# Side-chain replacements in a nanobody against an Acidobacteriota protein

The target was a twin-arginine translocation signal domain-containing protein from an Acidobacteriota bacterium, possibly a single domain of it, and the binder was a 114-residue nanobody. All structures and binding changes described here were predicted computationally, and none was observed in an experiment.

Target sequence: MQPITRRKFSQIISAAGLAGTALLETMYAEMQDAGGISLESVRSFLALSGTKVQDDQIVSVQASLERALDSMKRIRDRTVPQNREPAVIFRVRR

Starting nanobody: QVQLQESGGGLVQAGGSLRLSCAASGSIFEDFLMGWYRQAPGKQREFVAISRMDFVRYAGSVKGRFTISRDNAKNTVYLQMNSLEPEDTAVYYCNVVDTNGGYWGQGTQVTVSA

Here is the predicted structure of the unmutated complex.
Amino acid sequence: MQPITRRKFSQIISAAGLAGTALLETMYAEMQDAGGISLESVRSFLALSGTKVQDDQIVSVQASLERALDSMKRIRDRTVPQNREPAVIFRVRR
Amino acid sequence: QVQLQESGGGLVQAGGSLRLSCAASGSIFEDFLMGWYRQAPGKQREFVAISRMDFVRYAGSVKGRFTISRDNAKNTVYLQMNSLEPEDTAVYYCNVVDTNGGYWGQGTQVTVSA
Repeated sequence: MQPITRRKFSQIISAAGLAGTALLETMYAEMQDAGGISLESVRSFLALSGTKVQDDQIVSVQASLERALDSMKRIRDRTVPQNREPAVIFRVRR
Repeated sequence: QVQLQESGGGLVQAGGSLRLSCAASGSIFEDFLMGWYRQAPGKQREFVAISRMDFVRYAGSVKGRFTISRDNAKNTVYLQMNSLEPEDTAVYYCNVVDTNGGYWGQGTQVTVSA
């Protein structure tokens, strides 16, 4: 099994287009509700991107998608008001 | 492979309503991603509404005014558009995604006059 590189994964995301973005939104909900995304979601995403993978690679793609969705959550969380460091005690009152 | 045909577009005054239909050439199932997108002149195509299983999501600009629905027995997806505004003027596209790929319709024009 060969894991997908970050660069290749980004290319797959771009190739999936608007419908891929929409599908990612539904997979985000799957992660929150079920703790993971279904293999059917992974297959649909790969089909949108035009990517063919072997059956044993689908789980690797699933893991990469789950990491990416989790990373997007962390980025979204960082857009909450900044400056939570203890050293800027008075400045966080903005 | 699925072929899609949108219908129901037209000219309507602001405040009016339209119902768009998207007829699929084959069976559609609950786990298919179904969606509506639109493209206004000079702008990029944008998300309007999606539905998959019991998941439904709307663009912020249409939430509360538009409703996506499906009738799997008729292989049809609908977009009910209420309280239309001139900014809703666009070509509306239906999209379906299954495990074999994504499919787009040809689009139907919606024009909302002031």

Residues are numbered sequentially along each chain, without an antibody numbering scheme.

The starting design lay against a largely helical surface. Its framework residues Y37 and R45 rested on target L18, while L33 in CDR1 covered target A22 and L23. In CDR2, I50 touched target A22, R52 hydrogen-bonded to target T26 and S41, F55 lay across target E25, T26 and A29, and R57 formed a salt bridge with target E25. In CDR3, V97 met target L48, the D98 backbone hydrogen-bonded to target S44, and T99 touched target E40 and R43. Binder D31 sat near the like charge of target E40.

Each variant was compared with the parent sequence, meaning the best design up to that point.

## L33F/D54R

Binder L33 touched target A22 and L23, whereas D54 in CDR2 had no stable partner. With both replaced, the modelled interface improved, and this variant became the parent sequence.

F33 reached target L23, M27, S41 and S44, and R54 formed a salt bridge with target D33. Nearby, framework Y37 and F47 gained contacts with target A19 and A22, respectively, and binder D31 no longer crowded target E40, although R52 lost its hydrogen bond to target T26. Broader packing and a complementary charge may both have helped, but their shares could not be separated.

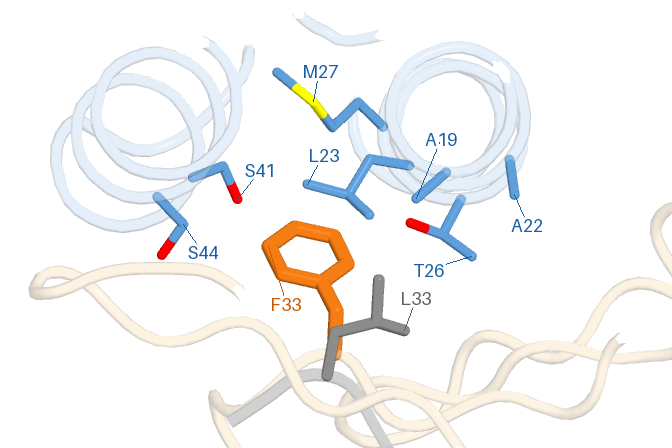
L33F near target L23, M27, S41 and S44, with the old side chain in gray, the new one in orange and target residues in blue. Only one of the repeated predictions is pictured each time, with dashes for its possible hydrogen bonds; the text counts only contacts that most of the models share.

## V97Y

In the new parent, V97 nestled among target L23, S44 and L48. Tyrosine here was predicted to destabilize the complex severely. No reliable binding arrangement emerged, possibly because the large ring could not fit the space valine had occupied.

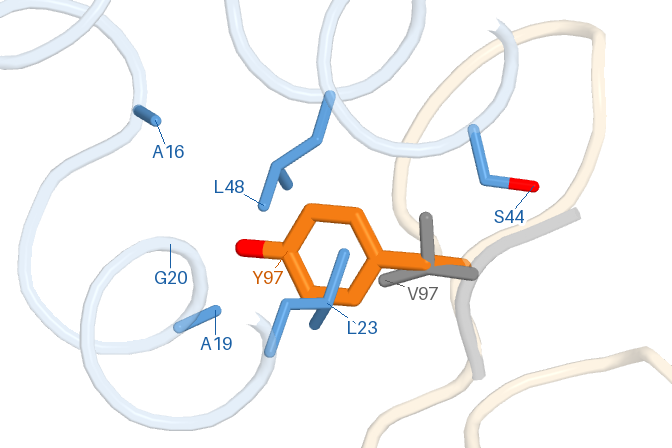
V97Y laid onto the parent's pose, near target L23, S44 and L48.

## F55K/V97M

Binder F55 now lay over target A29, E30 and D33, and V97 over target L23, S44 and L48. Predicted binding was greatly reduced by the pair, and the model could not place the nanobody with confidence. Exchanging a ring and a compact side chain for long, flexible ones may have spoiled the packing, though either replacement could have been responsible.

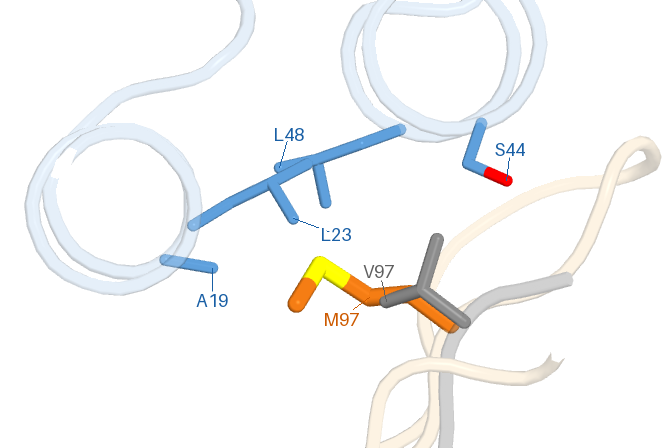
V97M with target A19, L23, S44 and L48.

## G102I

G102 in CDR3 only grazed target L48. Isoleucine was computed to be highly unfavorable and left the docking uncertain. Its branched side chain may have crowded the interface or disturbed the loop.

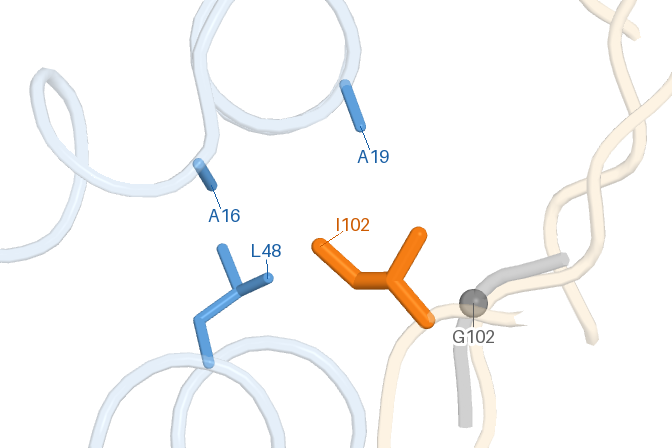
G102I beside target A16, A19 and L48.

## F55Y

The ring of binder F55 covered target A29, E30 and D33. Adding a hydroxyl group was predicted to stabilize the complex, so F55Y joined L33F/D54R in the parent sequence.

Y55 kept those contacts and also hydrogen-bonded to target D33. Tyrosine probably suited this spot because it preserved the flat packing surface while offering a donor to the carboxylate.

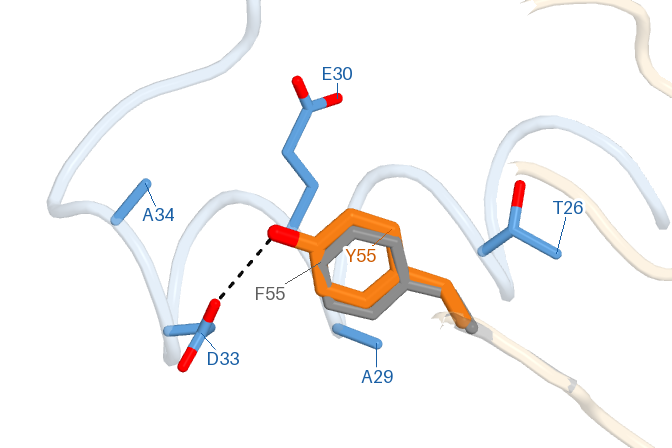
F55Y with target A29, E30 and D33.

## G102P

Proline was next substituted for binder G102, at the fringe of target L48. Predicted binding was essentially unchanged, and the parent was retained.

P102 packed against target L48, and the binder's T99 backbone gained a hydrogen bond to target S44, without net benefit. Glycine was evidently not essential here, so isoleucine's difficulty more likely lay in its shape.

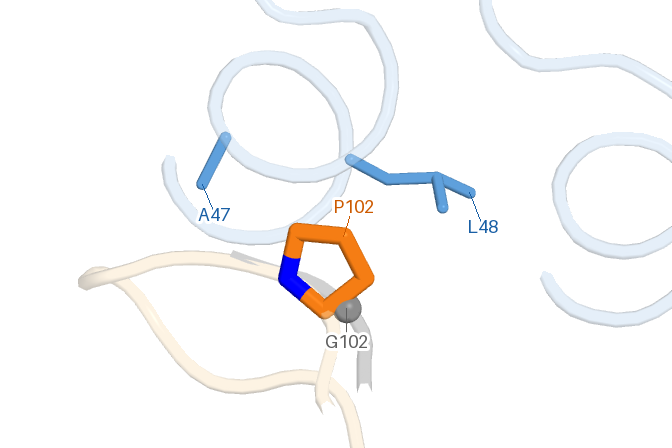
G102P beside target A47 and L48.

## R57N/D98T

Binder R57 rested against target E25, while D98 lightly brushed target S44 and A47. Replacing both left the modelled interface about as good as before, and neither change was kept.

N57 scarcely reached target E25, and T98 remained as peripheral as the aspartate. Neither original charge appeared to contribute much, although opposing effects could have cancelled.

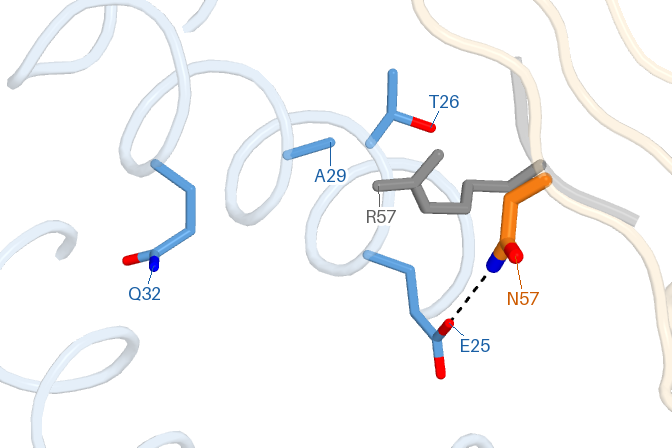
R57N near target E25, T26, A29 and Q32.

## F33W

Binder F33 sat among target L23, M27, S41 and S44. With tryptophan in its place, the modelled interface deteriorated sharply.

W33 retained those partners and added a hydrogen bond to target T26. However, binder R52 lost its hydrogen bond to target S38, T99 left target R43, and D31 again approached the negative charge of target E40. The larger ring may have gained its own contacts at its neighbors' expense.

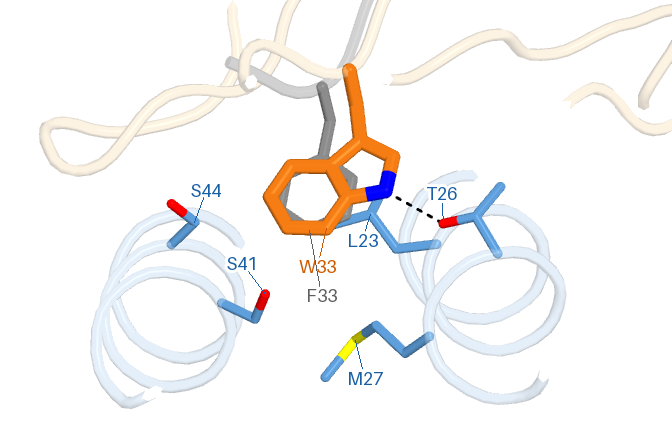
F33W among target L23, T26, M27, S41 and S44.

## D31E

D31 in CDR1 made only marginal contact with target E40. Lengthening it to glutamate was computed to be roughly neutral, and the parent stood. E31 packed against target E40 but also brought two negative charges together, so repulsion may have offset the added contact.

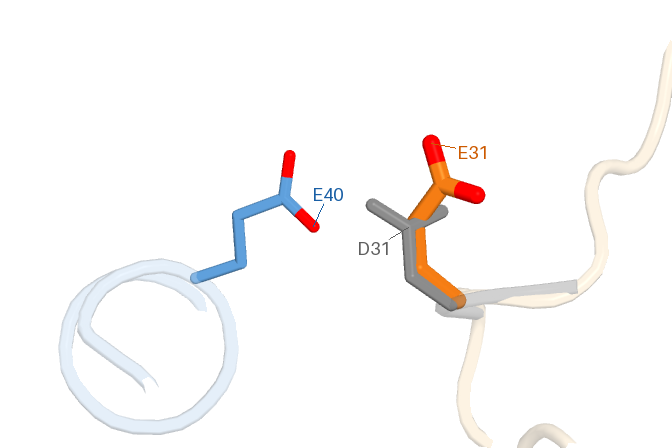
D31E opposite target E40.

## R54Y

Binder R54 formed a salt bridge with target D33. Tyrosine was predicted to destabilize the complex substantially.

Y54 found no lasting partner on the target. This single replacement supported a real role for R54, whose reach and positive charge probably suited target D33 as neither tyrosine nor the original aspartate did.

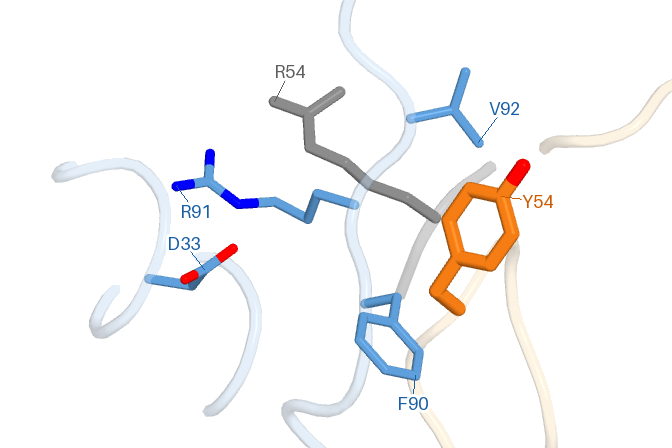
R54Y with target D33, F90, R91 and V92.

## Y55R

Binder Y55 lay on target A29, E30 and D33 and hydrogen-bonded to the last of these. Predicted binding was reduced when it became arginine.

R55 formed a salt bridge with target D33, but binder R54 lost its own. The two arginines apparently competed for one carboxylate, so the ring was surrendered with no extra charge pairing in return.

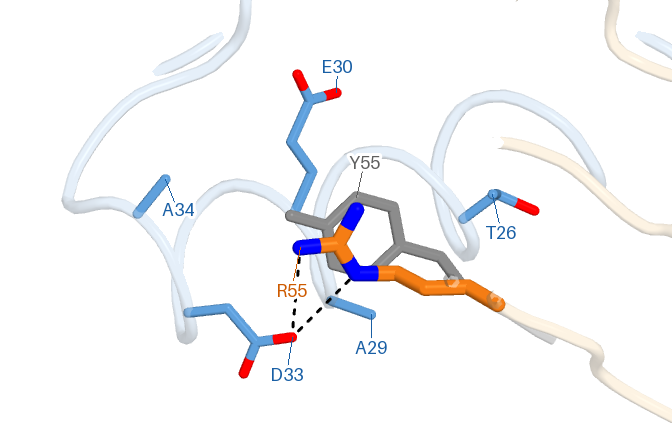
Y55R near target A29, E30 and D33.

## F33I/G101S

Binder F33 spanned target L23, M27, S41 and S44, while G101 in CDR3 skimmed target A47 and L48. Together, the replacements were computed to be strongly unfavorable.

I33 held only target L23, S101 remained marginal, and binder R52 lost its bond to target S38. Isoleucine probably underfilled the phenylalanine site, though a cost from serine could not be excluded.

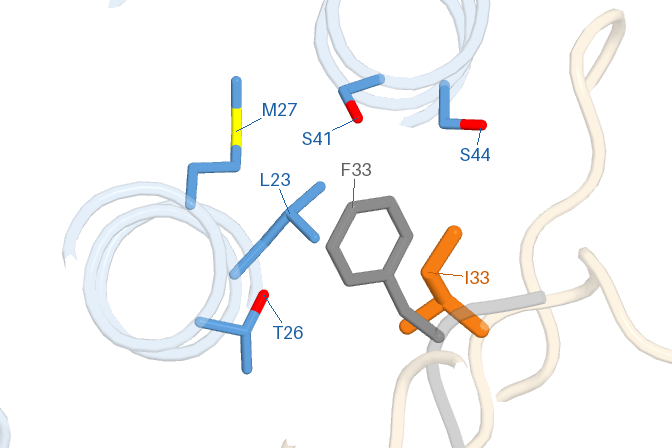
F33I with target L23, T26, M27, S41 and S44.

## R57F/T99Y

Binder R57 contacted target E25, and T99 contacted target R43. Aromatic residues at both positions left predicted binding about the same and were not carried forward.

F57 still lay against target E25, while Y99 touched target E40 instead of R43. The binder's D98 backbone gained a hydrogen bond to target S44 as R52 lost one to target S41, suggesting an even exchange.

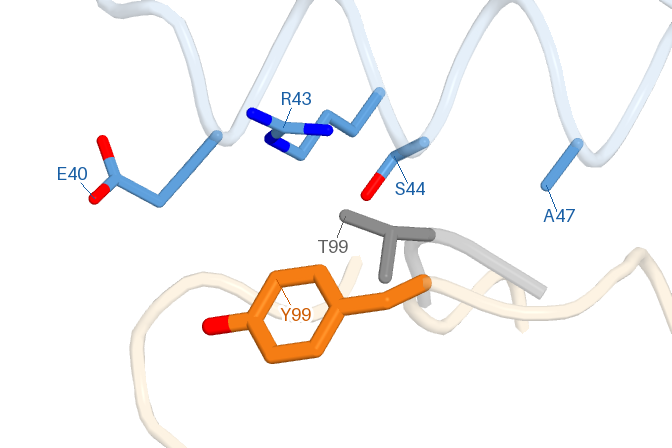
T99Y near target E40, R43, S44 and A47.

## R52T

In the parent, binder R52 made a salt bridge with target E30 and hydrogen bonds to target S38 and S41. Threonine greatly reduced predicted binding, and no dependable pose was found. A short, neutral side chain presumably could not link these polar groups as arginine had.

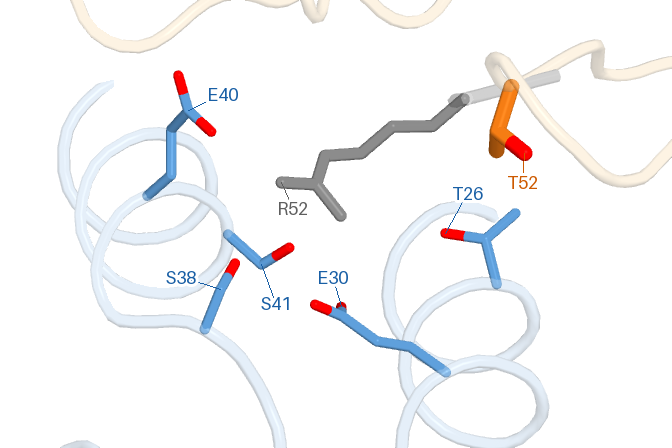
R52T with target T26, E30, S38 and S41.

## F33Y/V97I

Binder F33 and V97 shared target L23 and S44, with F33 also touching target M27 and S41, and V97 touching target L48. The modelled interface deteriorated markedly when both were enlarged.

Y33 hydrogen-bonded to target S41 but lost M27, while I97 kept valine's partners. Binder Y37 withdrew from target A22, and I50 from target L23 and T26. Extra bulk at either position may have pried the surfaces apart.

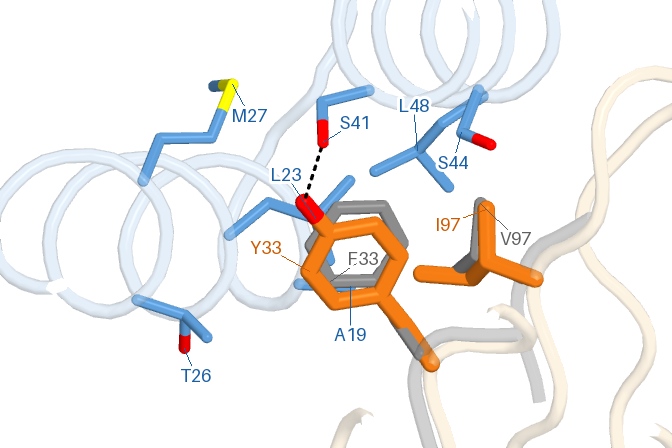
F33Y/V97I around target L23, T26, M27, S41, S44 and L48.

## R57Y/V97I

Binder R57 touched target E25, and V97 touched target L23, S44 and L48. This combination was predicted to be strongly destabilizing.

Both new residues kept the old partners, but the nanobody shifted and its Y37 lost target A22, as in the preceding variant. Since position 57 had tolerated other replacements, V97I was the likelier cause, although it was never tested alone.

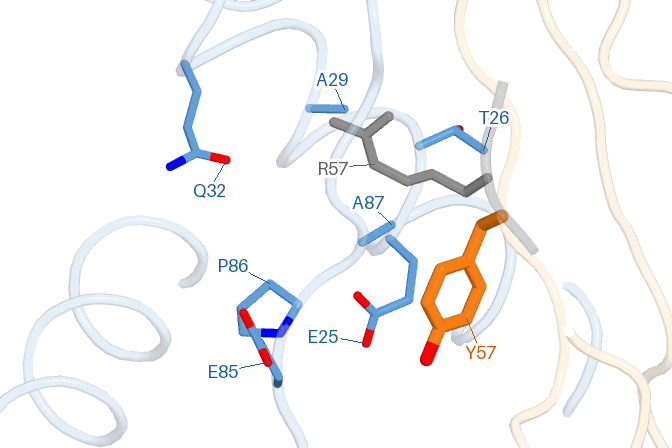
R57Y near target E25, T26, A29 and Q32.

## Y55V

Valine replaced binder Y55, which covered target A29 and E30 and hydrogen-bonded to target D33. The change was computed to be unfavorable. V55 touched target T26 and A29 but fell short of E30 and D33, so hydrophobic character without the ring's reach seemed insufficient.

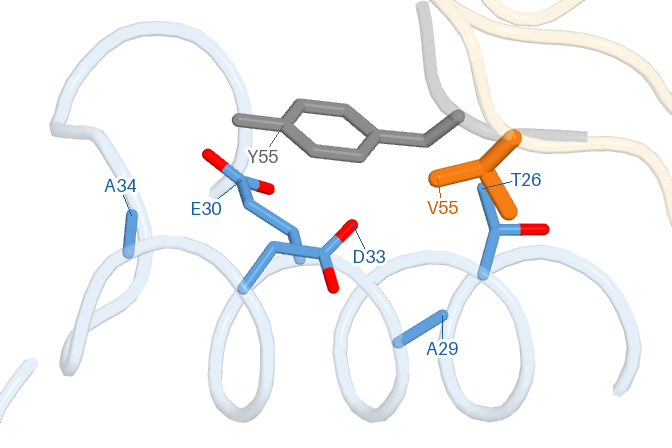
Y55V with target T26, A29, E30 and D33.

## I50P/Y55G

Binder I50 rested on target A22, L23 and T26, and Y55 on target A29, E30 and D33. Predicted binding fell steeply with the two replacements, and the model gave no trustworthy placement. Glycine removed the ring and its hydroxyl, while proline may have distorted the strand leading into the loop, but the effects could not be disentangled.

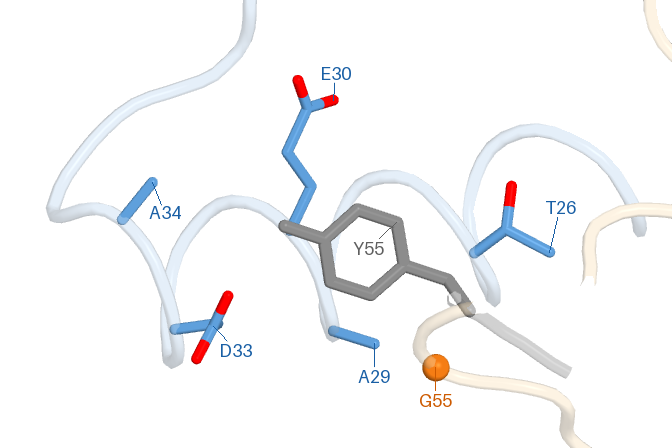
Y55G laid onto the parent's pose, near target A29, E30 and D33.

## The resulting design

The best design carried L33F/D54R/F55Y. Its predicted binding was greatly improved over the start, and its interface was modelled with confidence.

Final nanobody: QVQLQESGGGLVQAGGSLRLSCAASGSIFEDFFMGWYRQAPGKQREFVAISRMRYVRYAGSVKGRFTISRDNAKNTVYLQMNSLEPEDTAVYYCNVVDTNGGYWGQGTQVTVSA

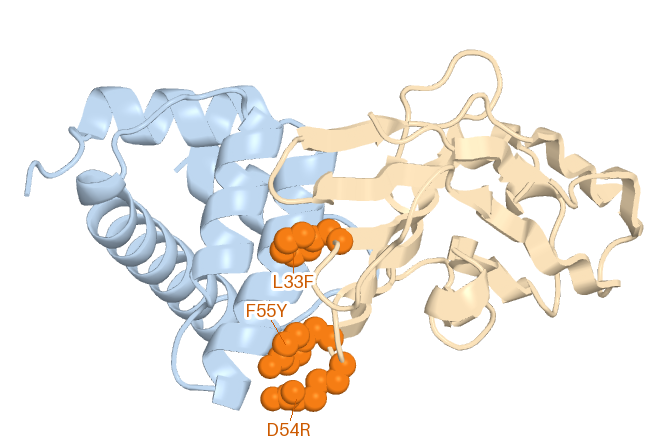
The whole final complex, with the target in pale blue, the binder in pale orange and side chains differing from the start as orange spheres.

## What the predictions favor

The predictions favored close-fitting nonpolar side chains over target L18, A19, A22, L23, M27 and L48. Binder Y37, F47 and I50 supported this surface alongside F33 and V97. Phenylalanine was the best residue tried at position 33, and every variant with something larger than valine at 97 fared much worse.

On the polar side, the model preferred binder R52 for target E30, S38 and S41, R54 for target D33, and Y55 to combine packing with a hydrogen bond to that same aspartate. Binder positions 31, 57, 98 and 99 tolerated some changes without gain.

The changes to avoid, by these predictions, were extra bulk at binder positions 33 and 97, isoleucine at 102, loss of the arginine at 52 or 54, and loss of the ring at 55, even for another positive charge. A new bond or contact was a poor guide to predicted binding when it displaced those already present.